Researcher: The target is a bacterial type II toxin-antitoxin system RelE/ParE family toxin, with this sequence: MTLPGTARVEAAPNFLANLEGAHAFFVLQDADTAAARLAKLKSELREMVAILSWSPGSGRPARFMGTKSAQTRLKTAAVEQLAEQAGLPSLREYVIDRHIVLYAHSDNTVVLLAIKHQRQLIYAADTLPNTD

The starting nanobody, numbered sequentially along its chain, is: QVQLQESGGGLVQAGDSLRLSCAASGRTFIINGMGWFRQAPGKEREFVAGIDSRDGSTHYADFVKGRFTISRDNVKNTVYLQMNSLKPEDTAVYYCAARLFGGLSSSEISYMYWGQGTQVTVSS

Predicted structure:
Amino acid sequence: MTLPGTARVEAAPNFLANLEGAHAFFVLQDADTAAARLAKLKSELREMVAILSWSPGSGRPARFMGTKSAQTRLKTAAVEQLAEQAGLPSLREYVIDRHIVLYAHSDNTVVLLAIKHQRQLIYAADTLPNTD
Amino acid sequence: QVQLQESGGGLVQAGDSLRLSCAASGRTFIINGMGWFRQAPGKEREFVAGIDSRDGSTHYADFVKGRFTISRDNVKNTVYLQMNSLKPEDTAVYYCAARLFGGLSSSEISYMYWGQGTQVTVSS
Repeated sequence: MTLPGTARVEAAPNFLANLEGAHAFFVLQDADTAAARLAKLKSELREMVAILSWSPGSGRPARFMGTKSAQTRLKTAAVEQLAEQAGLPSLREYVIDRHIVLYAHSDNTVVLLAIKHQRQLIYAADTLPNTD
Repeated sequence: QVQLQESGGGLVQAGDSLRLSCAASGRTFIINGMGWFRQAPGKEREFVAGIDSRDGSTHYADFVKGRFTISRDNVKNTVYLQMNSLKPEDTAVYYCAARLFGGLSSSEISYMYWGQGTQVTVSS
């Protein structure tokens, strides 16, 4: 018997790619501490998932920068495409220590879309056409 | 928190079968997937099999496809790895791991909880 009233939490491929990128960045900065930093980030993600499972709306509404350079508008469009592909009514951010997670949600589903370091201006999103 | 405990390992001969079990306890309702990894001495830990907690879909590493089957018992919060036609190269410590996220993945980074491992040794 499943617990009623909890949302399921999914991760989009882009979120997983961003998480791999965060790990690679930790290794580049200091290979000796990278595992501990990833473990800390994972611990923070565990807490986030527990919270979002009970209360998907716990993050803040997502804000994207207003009129910006052409490069910034292109990357904002890629992030908006991730949100559109999720097909969920709400788009929010959850702040964790040094990272921010972009996610979409309904009352019973959460899809993690991207994760970035707080110092990054925009999320990394690479939405390629479905080609071979 | 979620706790994972593997069991069922041991010493067997090539061609034998073994069934590994992984019991999950704690806040298990937040688990959206589970998987098995293995690590042989001197090698990196590698994905073996995974199962989605919602729809029961499965995914296998190429090297074990056809010989191993992952399954689950949601009542007992337990995942199994049935290993048939075992080979000496299957010798490793086998780890159970749990994902908080739905979907299937062979990447370690998507697994947030890990058991302590159970040894499987396959002799010629």

Modeller: Every structure and every change in binding here is computed, not measured.

Researcher: In what direction, if any, would E108F/M112F move binding?

Modeller: Upward, by prediction, so this variant becomes the baseline. Both mutations are in CDR3. Phe108 keeps the glutamate's backbone hydrogen bond to target Lys42 and adds packing on His23 and Leu38. Met112 lay against target Lys42 and Arg46; Phe112 also reaches Leu19 and Leu45 and hydrogen-bonds to Arg46 through the backbone. Elsewhere, binder Ile109 gains target His23, while binder Phe29 loses target Thr6. The rings probably cover this leucine-rich helical surface better, though their contributions can't be separated here.

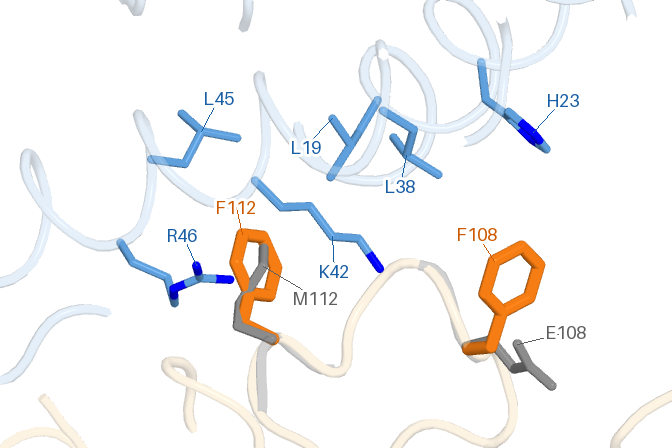
E108F/M112F beside target Leu19, His23, Leu38, Lys42, Leu45 and Arg46, with old side chains gray, new ones orange and target residues blue. Each close-up shows one of several predicted models, with close polar atoms joined by dashes; a bond that most other predictions lack is treated as absent in the text.

Researcher: Is S110R likely to strengthen binding?

Modeller: No, it is probably neutral, and the baseline stays. Ser110 in CDR3 only grazes target Leu16, whereas arginine rests on it and forms a salt bridge with Glu20. Binder Ile109 loses target Leu38, however, which may offset the gain.

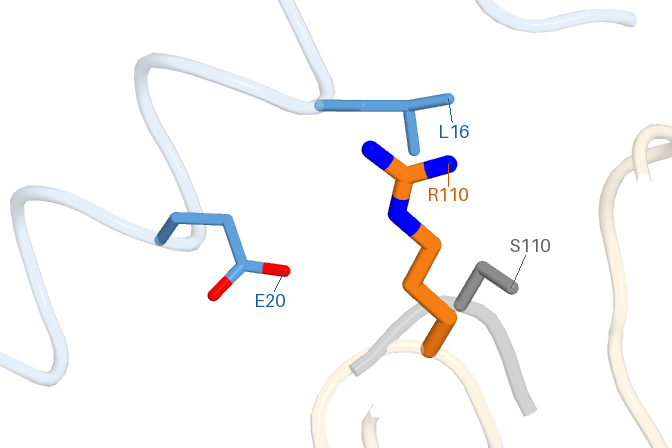
S110R beside target Leu16 and Glu20.

Researcher: Does N32K sacrifice binding strength?

Modeller: No, predicted strength improves, and Lys32 joins the baseline. Asn32 in CDR1 just brushes target Val9, and lysine has no consistent partner, so the contacts don't explain the improvement.

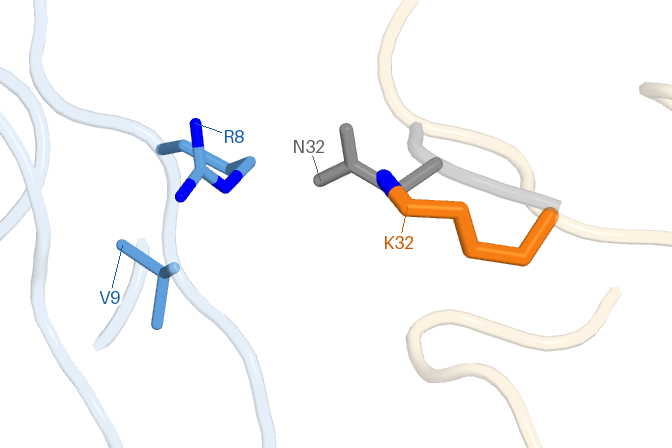
N32K near target Arg8 and Val9.

Researcher: Before I order F101Y/Y113F, does it hurt binding?

Modeller: Yes, predicted binding suffers badly. In the baseline's CDR3, Phe101 sits against target Glu10, Ala11, Val49 and Leu112, and Tyr113 against Arg46. The variant has no reliable placement on the target. An added hydroxyl may fit poorly in the largely nonpolar site around position 101, but either mutation could be responsible.

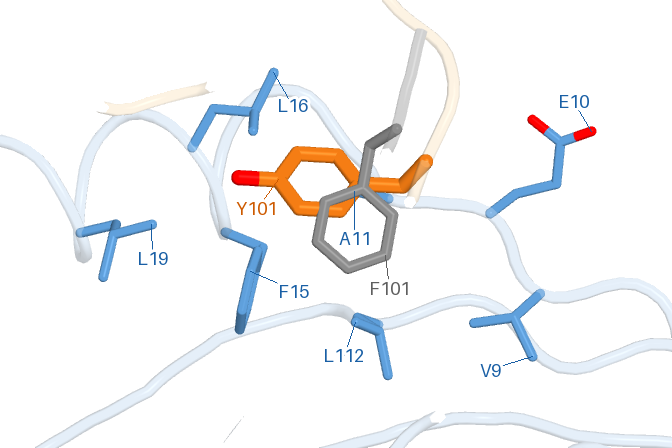
F101Y among target Val9, Glu10, Ala11, Phe15, Leu16, Leu19 and Leu112.

Researcher: Is F108K/Y111W likely to hurt the interaction?

Modeller: Yes, it likely does. Both CDR3 positions keep their backbone hydrogen bonds to target Lys42, but Lys108 gives up the ring's packing on His23 and Leu38, and binder Ile109 loses His23 too. That lost coverage is a plausible cause, although Trp111 may contribute.

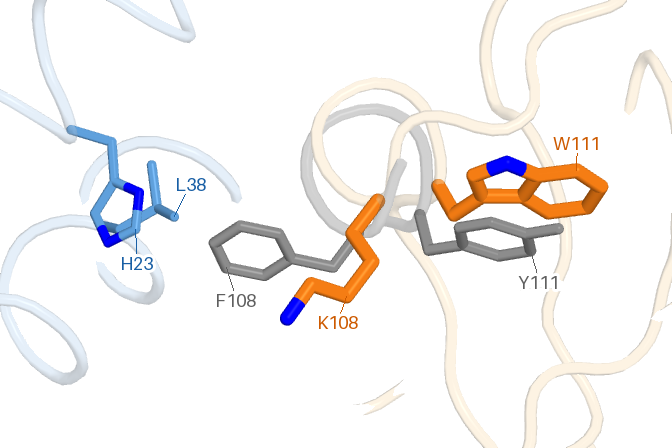
F108K/Y111W with target His23 and Leu38.

Researcher: Imagine the baseline with only Y113G. How would its affinity compare?

Modeller: Predicted affinity is much lower, with no dependable binding pose. Glycine removes the ring that lay against target Arg46 and makes the backbone more flexible. Either effect might unsettle this end of CDR3.

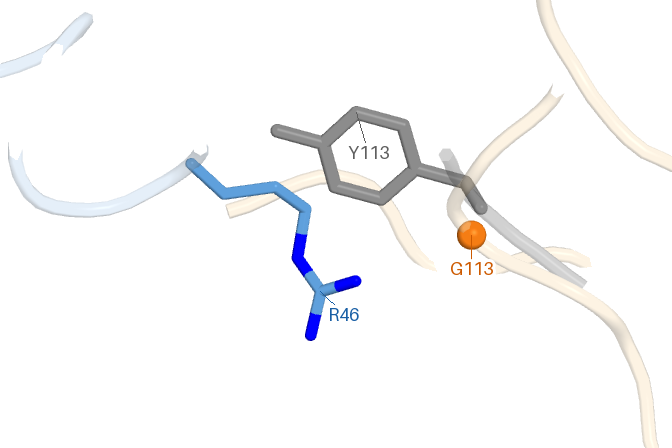
Y113G near target Arg46, with the variant overlaid on the baseline's pose.

Researcher: Which way, if any, would F112L move binding?

Modeller: Sharply downward in the prediction, and the nanobody docks differently. Binder residue 112 leaves target Leu19, Lys42, Leu45 and Arg46 for Arg8, Val9, Glu10 and Thr109. Leucine is hydrophobic too, so the ring's size and flat shape seem to matter for holding the helical site.

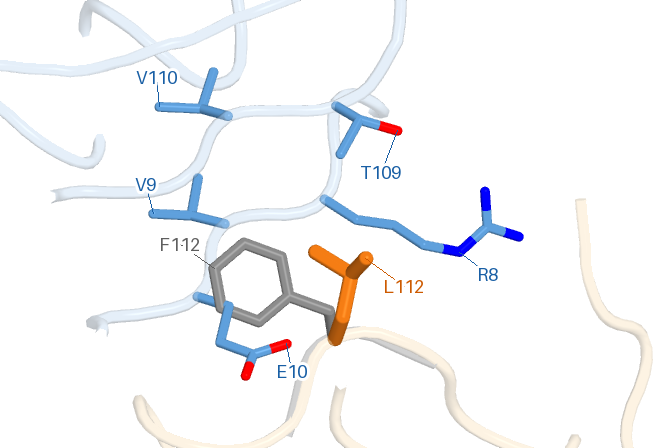
F112L beside target Arg8, Val9, Glu10, Thr109 and Val110, with the baseline binder overlaid on the new pose.

Researcher: Is F101V likely to strengthen binding?

Modeller: No, it probably weakens it greatly. Valine keeps target Ala11 and picks up Leu16, but loses Glu10, Val49 and Leu112. Binder Leu100 also comes off target Arg46, and binder Phe108 off target His23, despite some new CDR1 contacts. Valine appears too short to span the strand and helix residues that the ring connects.

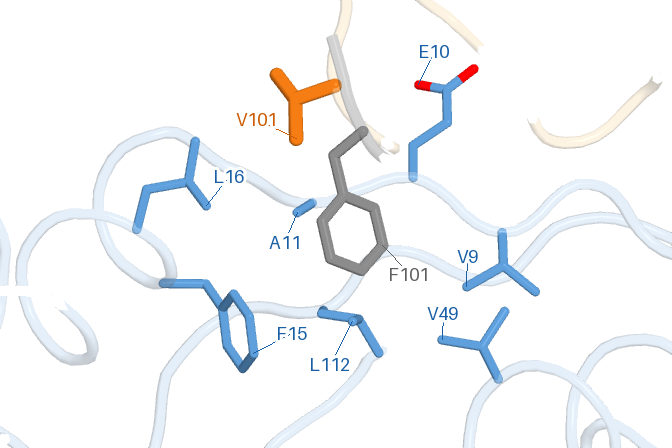
F101V among target Val9, Glu10, Ala11, Phe15, Leu16, Val49 and Leu112.

Researcher: Does L100R sacrifice binding strength?

Modeller: Yes, predicted strength falls steeply, and the pose becomes uncertain. Leu100 in CDR3 nestles against target Arg46 and Val49. Arginine would plausibly bring a positive charge next to another one while spoiling a nonpolar contact.

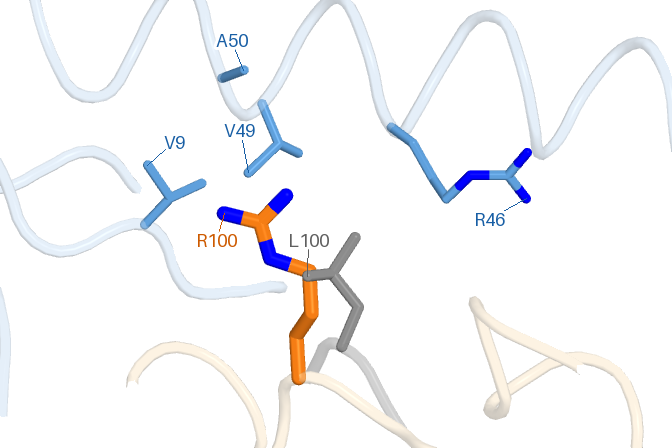
L100R near target Val9, Arg46, Val49 and Ala50, with the variant overlaid on the baseline's pose.

Researcher: Before F112M goes on the order sheet, does it hurt binding?

Modeller: Yes, predicted binding suffers severely, and no convincing pose emerges. Methionine was the starting residue, but this baseline seems to depend on the ring's fit against target Leu19, Lys42, Leu45 and Arg46. Restoring an original residue can be costly once other positions have changed.

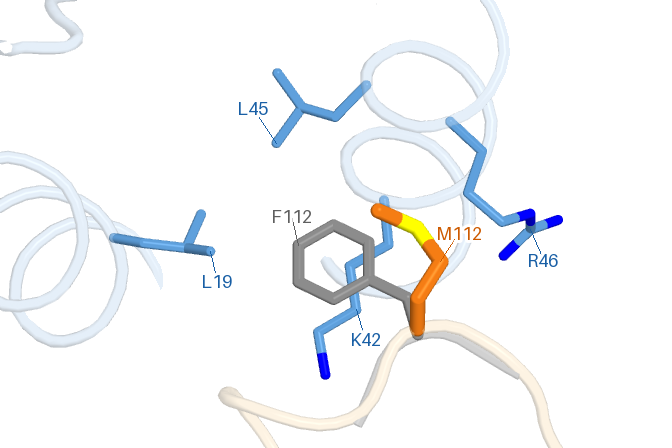
F112M near target Leu19, Lys42, Leu45 and Arg46, with the variant overlaid on the baseline's pose.

Researcher: Would F29Y be likely to hurt the interaction?

Modeller: No, the interaction probably stays the same, and the baseline keeps Phe29. Either ring at this CDR1 position leans on target Leu3, so the hydroxyl seems to add little and cost little.

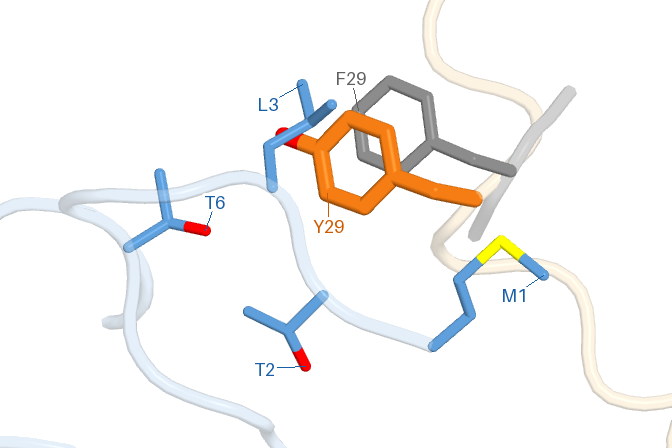
F29Y near target Met1, Thr2, Leu3 and Thr6.

Researcher: Suppose a variant differs from the baseline only by I109N. How would its affinity compare?

Modeller: It is expected to be lower. In CDR3, Ile109 touches target Leu19, Glu20, His23 and Leu38. Asparagine keeps the first three and hydrogen-bonds to Glu20 and His23, but loses Leu38 and the backbone bond to Lys42. Binder Phe108 also slips off His23. The new bonds apparently don't repay the lost packing and the cost of taking a polar group out of water.

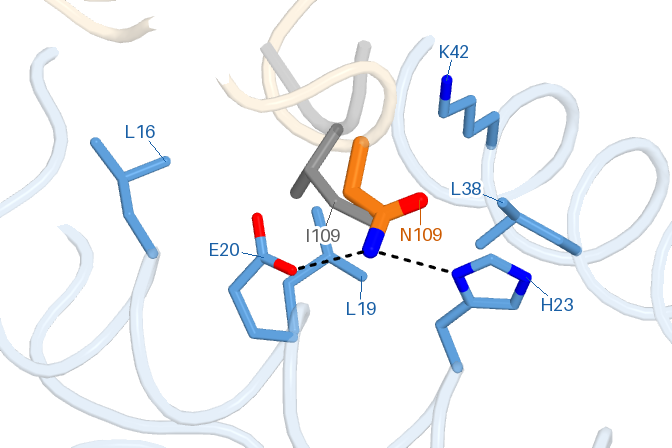
I109N among target Leu16, Leu19, Glu20, His23, Leu38 and Lys42.

Researcher: In what direction, if any, would F29W/F112I move binding?

Modeller: Far downward, by prediction, with no trustworthy pose. The mutations enlarge the ring on target Leu3 and remove the one on Leu19, Lys42, Leu45 and Arg46. The leucine and methionine results make Ile112 the likelier cause, but Trp29 can't be cleared.

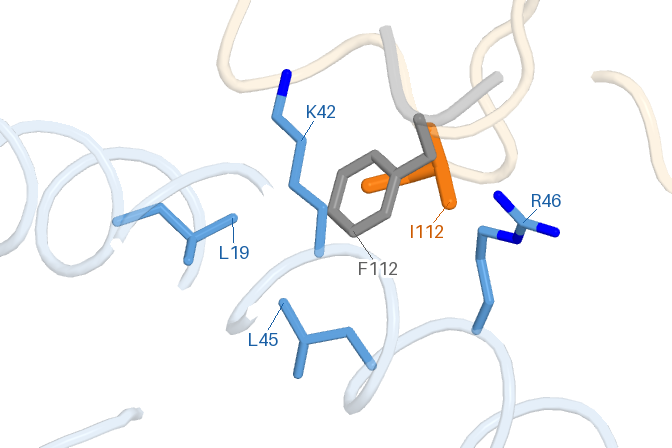
F112I near target Leu19, Lys42, Leu45 and Arg46.

Researcher: Is F101M/I109E likely to strengthen binding?

Modeller: No, it probably weakens it a great deal. Met101 keeps most of the ring's partners, trading target Val49 for Phe15. Glu109 hydrogen-bonds to target His23, but loses Leu38 and the backbone bond to Lys42, and puts a negative charge near Glu20. Repulsion and poorer packing could both contribute.

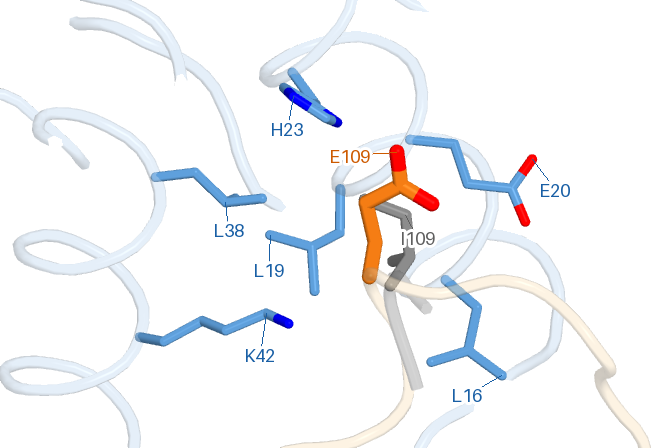
I109E among target Leu16, Leu19, Glu20, His23, Leu38 and Lys42.

Researcher: Does S110R, on the baseline that now carries Lys32, sacrifice binding strength?

Modeller: No, predicted strength improves, and Arg110 enters the baseline. Serine has no lasting contact here, while arginine again lies on target Leu16 and pairs with Glu20. This time binder Ile109 keeps target Leu38, which may explain the different outcome, though how Lys32 would influence that is unclear.

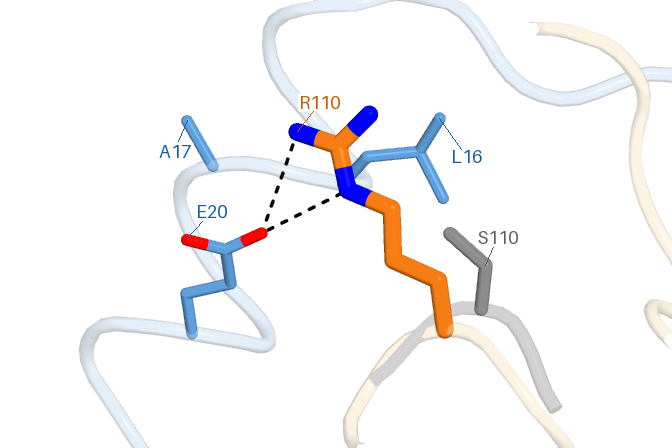
S110R beside target Leu16, Ala17 and Glu20.

Researcher: Before I order G102P, does it hurt binding?

Modeller: Yes, predicted binding suffers heavily, and the pose is no longer well defined. Gly102 in CDR3 hardly meets target Leu16, so lost packing explains little. Proline restricts the backbone and removes its amide hydrogen, which may distort the loop beside binder Phe101.

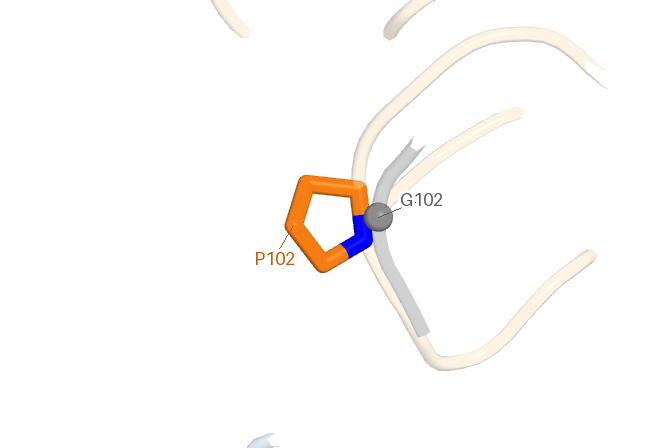
G102P with the variant overlaid on the baseline's pose, and no target residue close enough to be drawn.

Researcher: Which design comes out best overall?

Modeller: The one carrying N32K/E108F/S110R/M112F, which has a confidently modelled interface and is predicted to bind far better than the start. Its sequence is: QVQLQESGGGLVQAGDSLRLSCAASGRTFIIKGMGWFRQAPGKEREFVAGIDSRDGSTHYADFVKGRFTISRDNVKNTVYLQMNSLKPEDTAVYYCAARLFGGLSSSFIRYFYWGQGTQVTVSS

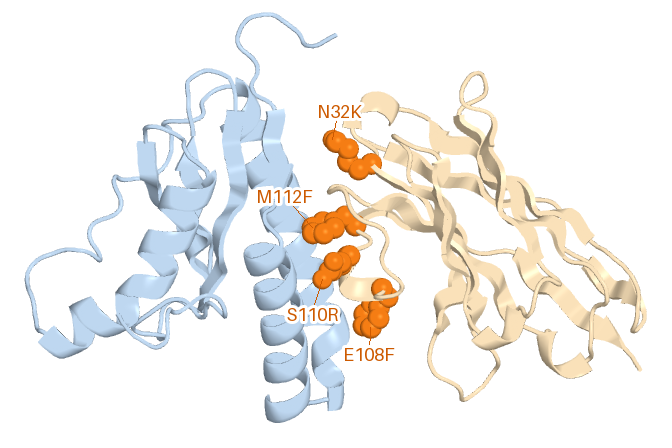
The whole final complex, with the target pale blue, the binder pale orange and side chains that differ from the start as orange spheres.

Researcher: What does this target want from a binder?

Modeller: The predictions favor a largely hydrophobic CDR3. Phenylalanine at binder position 101 bridges the target's strands and helices, and another at 112 covers target Leu19, Lys42, Leu45 and Arg46. Binder Phe108 and Ile109 suit the patch around target His23 and Leu38, while binder Leu100 and Tyr113 lie against target Arg46. Backbone hydrogen bonds to target Lys42 and Arg46 complement this packing.

Positive charge is favored at binder 110, opposite target Glu20, at least alongside binder Lys32, whose own benefit is unexplained. On the binder, the predictions argue against non-aromatic replacements at 101 and 112, arginine at 100, polar or acidic residues at 109, glycine at 113 and proline at 102.